The target is a NUDIX hydrolase from Halobacteriales: MVNDWRDVRPQVLGVVRRGDELLVEFYEGPDEQFYRPLGGGIEFGESSENAVVREFDEELGIAVEPGAVLGTIENQFRWDGERFHEIAIVREIRFREDAAYDRAQFTVEESDGSRRTATWEPLDSFGTGKLLLPAGIEKLIQSEQSHLRSSARDTGSRSE

The starting design is a 64-residue minibinder: MKFKTQREAKDWLLERGVWIVYQTKNGHLVFEDIDDNVYVVSPEGELVVMPYEEFPEYLKKISQ

The predicted pose of the binder on its target:
Amino acid sequence: MVNDWRDVRPQVLGVVRRGDELLVEFYEGPDEQFYRPLGGGIEFGESSENAVVREFDEELGIAVEPGAVLGTIENQFRWDGERFHEIAIVREIRFREDAAYDRAQFTVEESDGSRRTATWEPLDSFGTGKLLLPAGIEKLIQSEQSHLRSSARDTGSRSE
Amino acid sequence: MKFKTQREAKDWLLERGVWIVYQTKNGHLVFEDIDDNVYVVSPEGELVVMPYEEFPEYLKKISQ
Repeated sequence: MVNDWRDVRPQVLGVVRRGDELLVEFYEGPDEQFYRPLGGGIEFGESSENAVVREFDEELGIAVEPGAVLGTIENQFRWDGERFHEIAIVREIRFREDAAYDRAQFTVEESDGSRRTATWEPLDSFGTGKLLLPAGIEKLIQSEQSHLRSSARDTGSRSE
Repeated sequence: MKFKTQREAKDWLLERGVWIVYQTKNGHLVFEDIDDNVYVVSPEGELVVMPYEEFPEYLKKISQ
């Protein structure tokens, strides 16, 4: 029950782009807020490709095609008094049905019965009033999108 | 401690291995480290550091 800080959690995050926008969930608590790409835990024996397809099916009921791995993020944090340690494989994916890109928002069905909203948010809106997590993912996504001359080094390398 | 921007403070903290973060509804960024220190960066770039046990009271103050 209380061994979350002893487990490293393998995760996959699915990056769905629509032009310069990113599909993200909005997380909101009494005093907290942030945005995060959809995804979830990678199960024993499961590839990250299969995990991201499964998570989007479970959460949205939408079929996706997995694409390239954009990178890996190691993240640690505390939530509700508990410490968490995750390693997230970040994968680019696309909706199999083009019509899904026309939806303005999505209802995300969580396993605990709660619901969150996912929306298309401009990539350049993060860091100016909106927080995209896990930390470092924004630069990883922007580096791939622009073939950026400077952004491949932004995951902690700009200071060199 | 004061940075020119909130983004500069965020980047500085992330480079130091402070890797726990969320945003308050009034725009502050909250970080933690392994030693239970809490780092709060205002929208204007001011950094305040406190022990974890002091954070709930501080959060109430900045949320008003």

The site is built from target strands and neighboring loops. It includes an acidic stretch (E28, D31, E32), a largely polar region around Q76, F77, R78 and R83, and a hydrophobic patch (L131, L133, A135). The binder's first strand lies across it, with binder Q23 pairing backbone to backbone with target Q33. Binder K25 forms a salt bridge to target E28, while binder E32 and D36 pair with target R78.

Every structure here is computed, and every statement about binding rests on a prediction, not a measurement. Each trial alters the working design, meaning the best so far, and is compared with it.

## Trial 1: Positions 20 and 29

Changing I to M at position 20 and L to M at position 29 gives a predicted loss. Binder I20, on the first strand, grazes target Q76, and binder L29, on the second, rests against target L131. The variant cannot be placed reliably on the target. Flexible methionines may fit less snugly than branched side chains, and neither is kept.

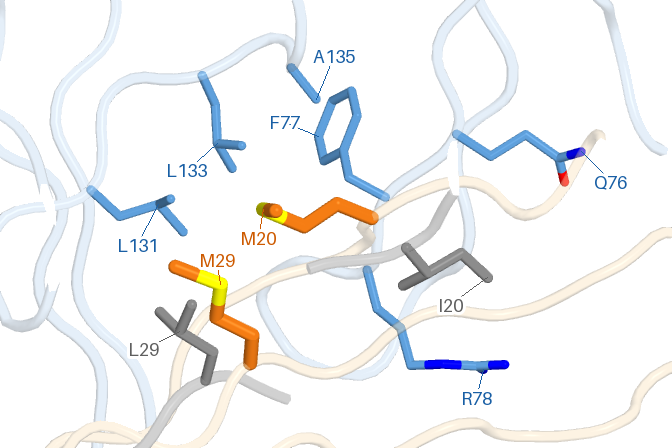
I to M at position 20 and L to M at position 29, with old side chains gray, new ones orange, and target residues, including Q76 and L131, blue. These views use one predicted model apiece and draw its polar contacts as dashes; the text follows the consensus of the predictions, so the two can differ.

## Trial 2: Positions 7 and 32

With R to P at position 7 and E to L at position 32, the modelled interface deteriorates. Binder R7, in the first helix, only brushes target F126, whereas binder E32, on the second strand, has a salt bridge to target R78. Leucine cannot supply that charge, and proline tends to disrupt helices. Either could explain why no dependable complex emerges, and both changes are dropped.

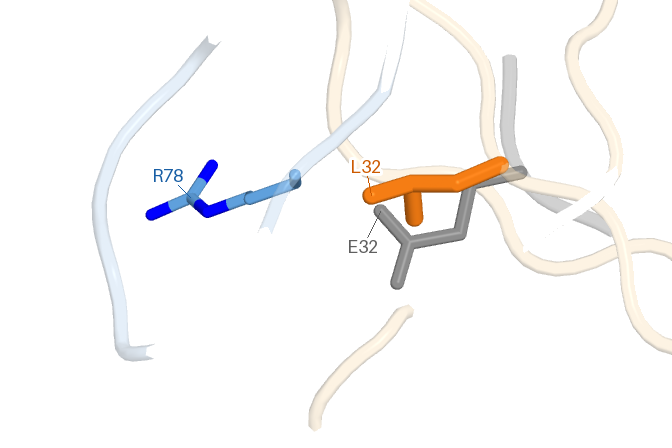
E to L at position 32, beside target R78.

## Trial 3: Positions 22 and 52

Y to Q at position 22 and Y to R at position 52 make a poorer predicted binder. In the working design, first-strand Y22 lies against target E32, and Y52, in the second helix, against target R78. The variant's placement is uncertain, but losing the rings, or bringing a positive charge near target R78, could be costly. The starting design stays.

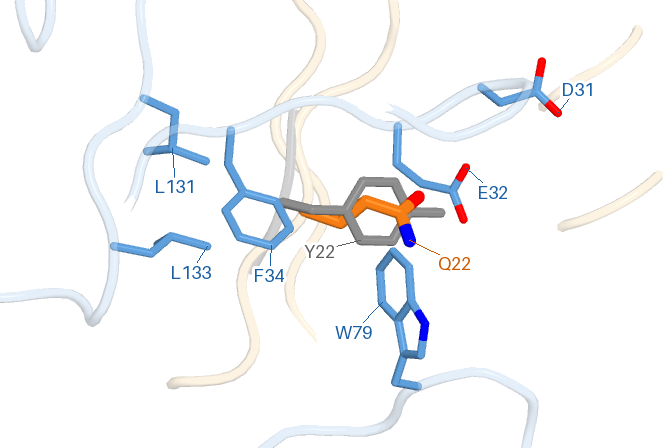
Y to Q at position 22, with the variant overlaid on the earlier design's pose near target D31, E32 and F34.

## Trial 4: Positions 7 and 34

Changing R to S at position 7 and I to E at position 34 gives a predicted gain. Binder R7 gives up its light touch on target F126, and loop residue I34 its packing against target R83. Neither replacement makes a lasting target contact, so the contacts do not explain the result. Both changes enter the working design.

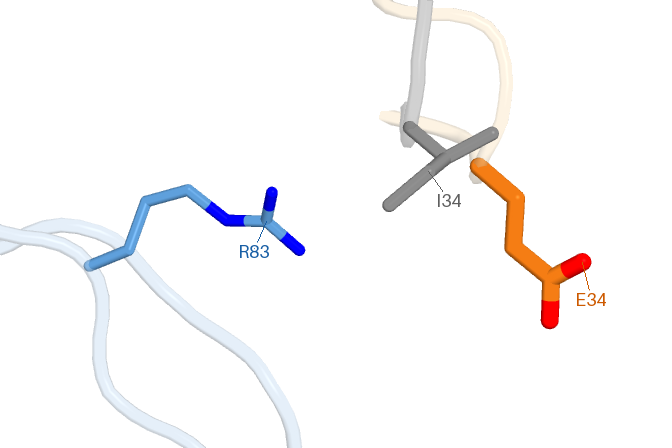
I to E at position 34, beside target R83.

## Trial 5: Positions 19 and 22

W to E at position 19 with Y to A at position 22 is predicted to be strongly deleterious. These first-strand aromatics lean on target Q76 and E32, respectively, and without them the binder finds no well-defined position. Broad rings probably provide packing that glutamate and alanine cannot replace, though their separate shares are unknown. Both rings are retained.

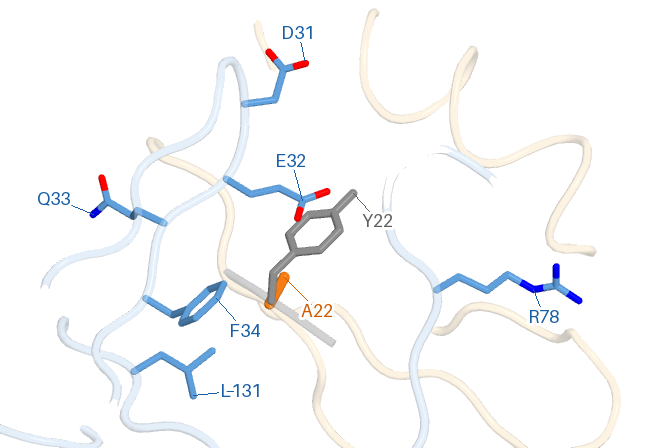
Y to A at position 22, with target D31, E32, Q33 and F34.

## Trial 6: Positions 20 and 36

After I to Q at position 20 and D to L at position 36, predicted binding is greatly reduced. In the working design, I20 now sits against target L131, and loop residue D36 has its salt bridge to target R78. The new contacts cannot be read with confidence. A polar amide beside the hydrophobic patch and the removal of a charge are both plausible causes, and the pair is discarded.

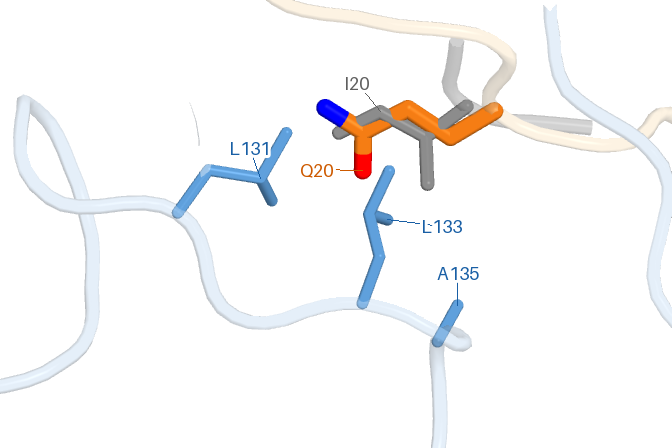
I to Q at position 20, with target L131, L133 and A135.

## Trial 7: Positions 14 and 23

L to F at position 14 and Q to K at position 23 bring a large predicted loss. Binder L14, in the first helix, meets target A135. Binder Q23 hydrogen-bonds to target Q33, beyond their backbone pairing, and lies against target L131. No trustworthy arrangement is found for the variant, which is set aside. Phenylalanine may be too bulky, and lysine cannot reproduce an amide's ability both to donate and to accept hydrogen bonds.

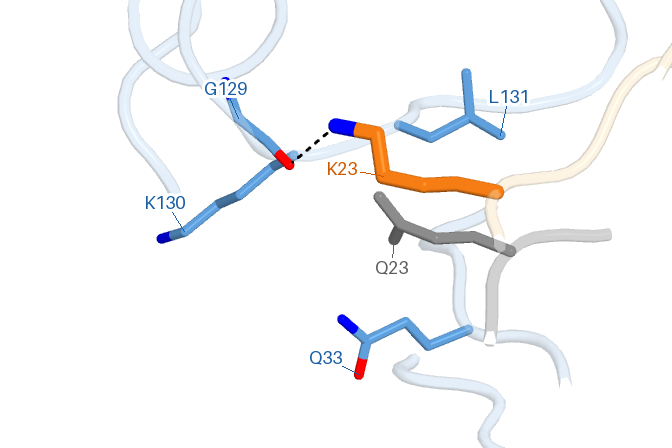
Q to K at position 23, with target Q33, G129, K130 and L131.

## Trial 8: Positions 20 and 52

With I to L at position 20 and Y to H at position 52, the modelled interface deteriorates sharply. The original residues contact target L131 and R78, respectively, while their replacements cannot be located reliably. Leucine is hydrophobic like isoleucine but branches farther from the backbone, so shape may matter. The smaller ring at position 52 could equally be responsible. Neither change is adopted.

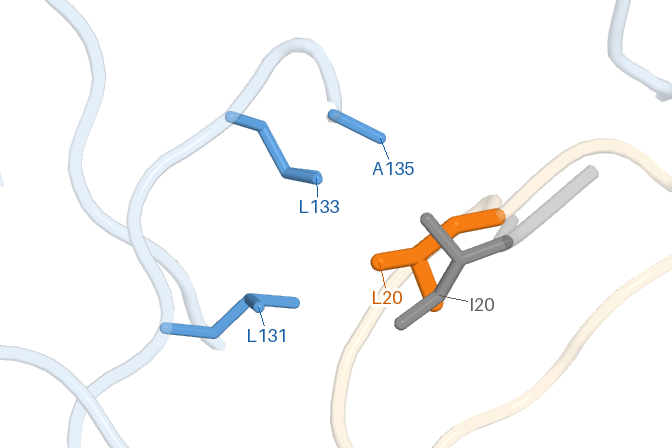
I to L at position 20, with target L131, L133 and A135.

## Trial 9: Positions 22 and 25

Y to E at position 22 and K to L at position 25 make a far poorer predicted binder. Besides its salt bridge to target E28, the binder's loop residue K25 hydrogen-bonds to the backbone of target G29 and P30. A leucine side chain can do neither, and glutamate at position 22 would put negative charge where the ring meets target E32. Both seem ill suited to this acidic stretch, although the variant's geometry is unresolved. The working design stands.

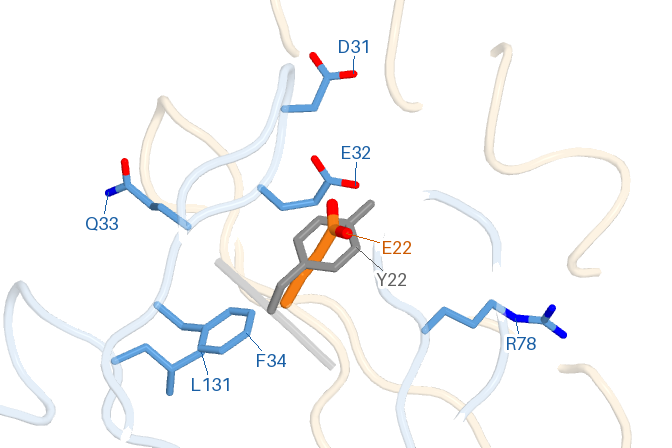
Y to E at position 22, with the variant overlaid on the earlier design's pose near target D31, E32 and Q33.

## Trial 10: Positions 21 and 59

V to A at position 21 with L to R at position 59 is predicted to be deleterious. Binder V21, on the first strand, nestles against target F77 and R78, whereas alanine only skims target R78 and L133. In the second helix, R59 keeps leucine's contact with target D31 and adds a salt bridge, but elsewhere binder Q23 loses a hydrogen bond to target Q33. The new charge pair apparently fails to offset these losses, and neither change is kept.

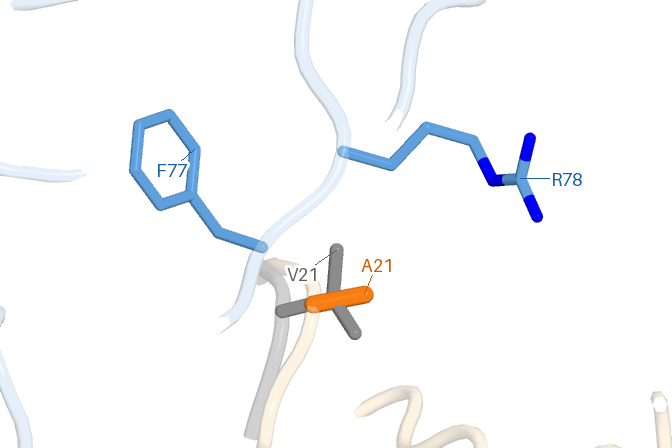
V to A at position 21, with target F77 and R78.

## Trial 11: Positions 14 and 52

Changing L to F at position 14 and Y to R at position 52 gives a large predicted loss. The old residues lie against target A135 and R78, respectively, and the variant has no settled placement. Each change has now fared poorly with two different partners. That casts suspicion on extra bulk at 14 and positive charge at 52 without isolating either, so L14 and Y52 remain.

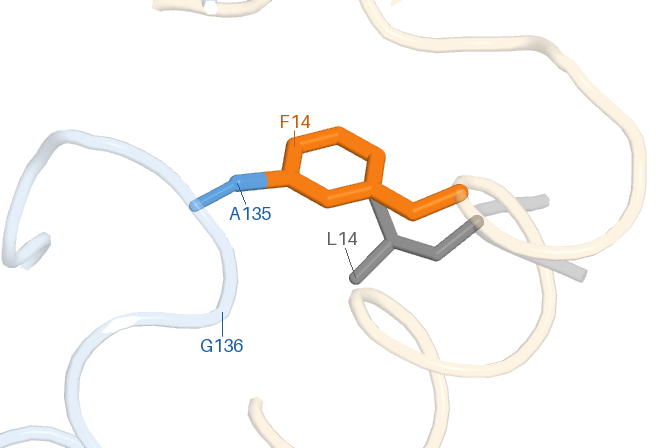
L to F at position 14, with target A135 and G136.

## Trial 12: Positions 20 and 23

After I to M at position 20 and Q to L at position 23, predicted binding is much reduced. Both original residues touch target L131, and although the replacements are hydrophobic, no credible complex results. Leucine lacks the amide that glutamine offers target Q33, and methionine may fit the patch poorly. The pair is not carried forward.

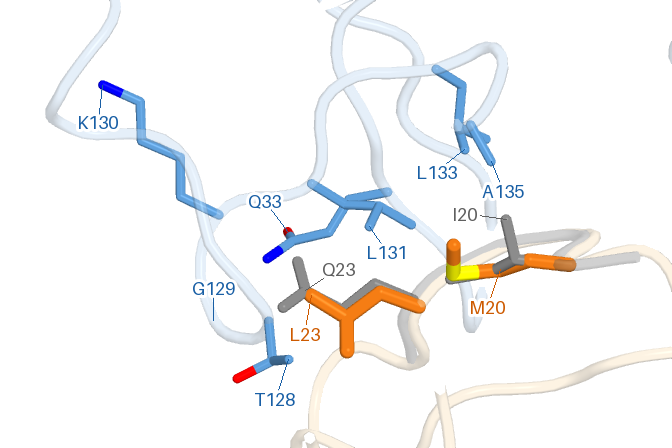
Q to L at position 23 and I to M at position 20, with target Q33, G129, L131 and L133.

## Trial 13: Positions 20 and 21

With I to V at position 20 and V to Q at position 21, the modelled interface improves greatly. Binder V20 keeps the contact with target L131 and also reaches L133. Binder Q21 lies against target F77, as valine did, and adds hydrogen bonds to the backbone of target Q76 and R78. Its amide probably satisfies backbone groups that valine could only cover.

Elsewhere, binder E34 gains a hydrogen bond to target Q76 and a backbone hydrogen bond with target R83. Both changes join the working design.

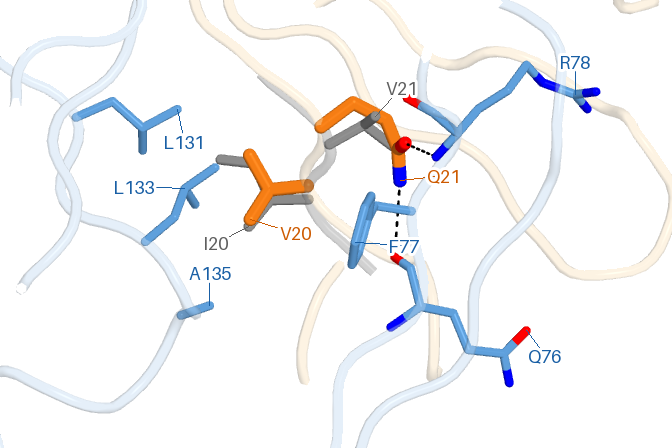
V to Q at position 21 and I to V at position 20, with target Q76, F77, R78, L131 and L133.

## Trial 14: Positions 22 and 34

Y to N at position 22 and E to Y at position 34 make a much poorer predicted binder. They remove the ring beside target E32 and the glutamate bonded to target Q76 and R83, leaving the binding mode uncertain. Every replacement of binder Y22 has accompanied a loss, which points toward that ring, but tyrosine at 34 may contribute. Both changes are rejected.

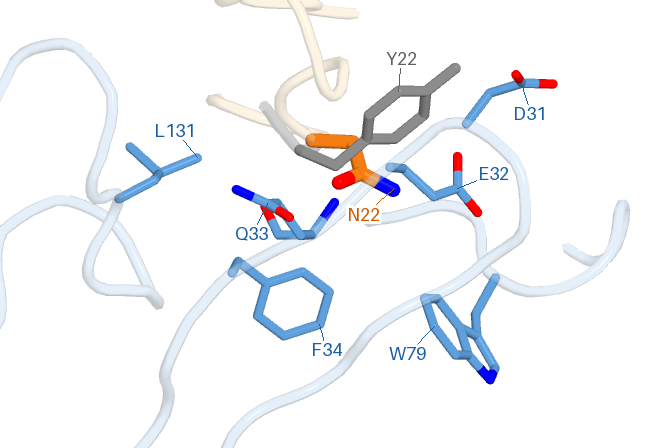
Y to N at position 22, with target D31, E32, Q33 and F34.

## Trial 15: Positions 21 and 52

Q to F at position 21 with Y to Q at position 52 is predicted to be highly deleterious. Binder F21 settles against target L131, L133 and A135, giving up glutamine's bonds to the target backbone, and binder Q52 scarcely reaches target R78. Binder V20 also loses target L133, and binder E34 its bonds to target Q76 and R83. The new hydrophobic contact seems a poor exchange for that network, and the working design is retained.

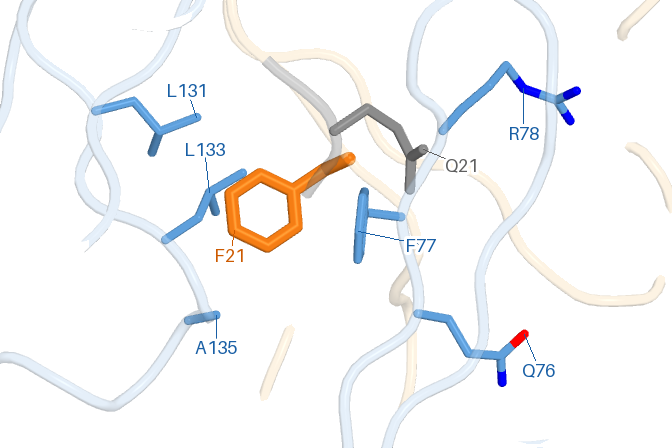
Q to F at position 21, with target Q76, F77, R78, L131, L133 and A135.

## Trial 16: Positions 20 and 34

After V to I at position 20 and E to I at position 34, predicted binding is essentially unchanged. Binder I20 contacts target L131 but not L133, and binder I34 only brushes target Q76 and R83. Binder D33 gains a backbone hydrogen bond with target R83, while binder L29 loses contact with target L131. Since restoring these starting residues matters so little, Q21 is the likelier source of the gain in trial 13. The working design keeps V20 and E34.

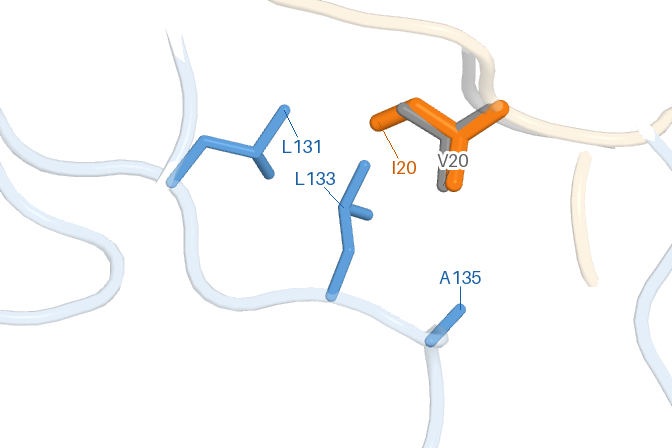
V to I at position 20, with target L131, L133 and A135.

## Trial 17: Positions 10 and 34

K to Y at position 10 and E to F at position 34 make a better predicted binder. In the first helix, K10 grazes target L131, and Y10 is similarly peripheral near target L131, A135 and G136. Binder F34 trades glutamate's hydrogen bonds for packing across target Q76, F77, R78 and R83. Target R78 loses its salt bridge with binder D36 and its packing with binder E32, though the salt bridge to the latter survives.

An aromatic ring suits the flat faces of arginine and phenylalanine, so binder F34 plausibly contributes, but the changes are not tested apart. Both are kept.

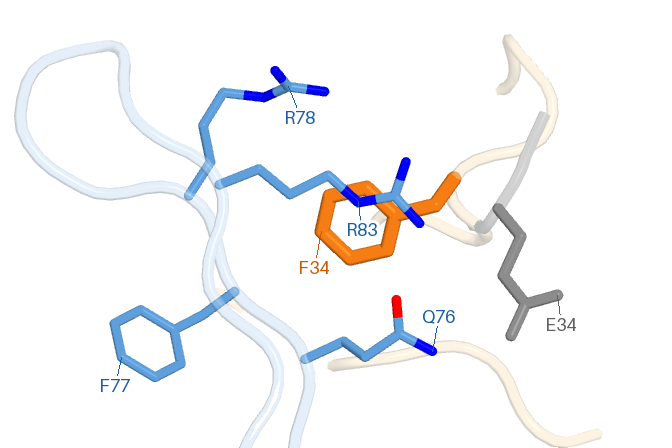
E to F at position 34, with target Q76, F77, R78 and R83.

## The resulting design

The design from trial 17 is the best overall and a far better predicted binder than the start. It carries R to S at position 7, K to Y at position 10, I to V at position 20, V to Q at position 21 and I to F at position 34.

Its sequence is: MKFKTQSEAYDWLLERGVWVQYQTKNGHLVFEDFDDNVYVVSPEGELVVMPYEEFPEYLKKISQ

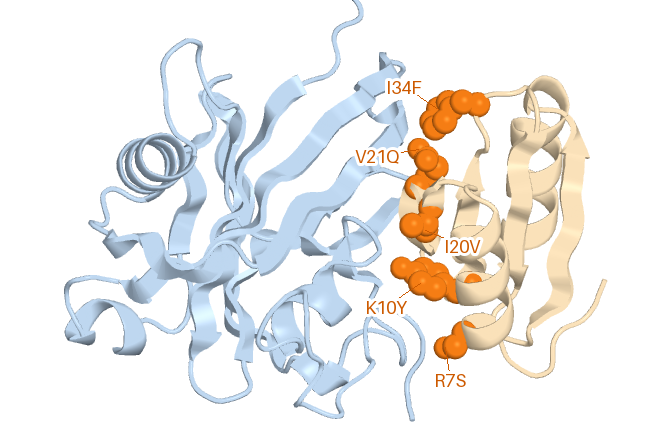
The whole final complex, with the target pale blue, the binder pale orange, and side chains that differ from the start as orange spheres.

## What this target wants

The predictions favor a first strand that alternates packing residues with hydrogen-bonding ones. Position 20 suits valine or isoleucine against the patch around target L131. Glutamine at 21 bonds to the backbone of target Q76 and R78, and glutamine at 23 to target Q33 and G129. Aromatics complete the strand, with binder W19 over target E74, N75 and Q76, and binder Y22 against target E32.

Around this strand, the favored design has lysine at 25 for target E28, glutamate at 32 and tyrosine at 52 for target R78, and phenylalanine at the more tolerant position 34. Leucines at 14, 29 and 59 meet target A135, L131 and D31, respectively.

The predictions argue against removing the rings at 19, 22 and 52, replacing the glutamines at 21 and 23, or swapping the charges at 25, 32 and 36 for leucine. They also disfavor phenylalanine at 14, and methionine, leucine or glutamine at 20. Because the changes come in pairs, these preferences for single positions remain inferences.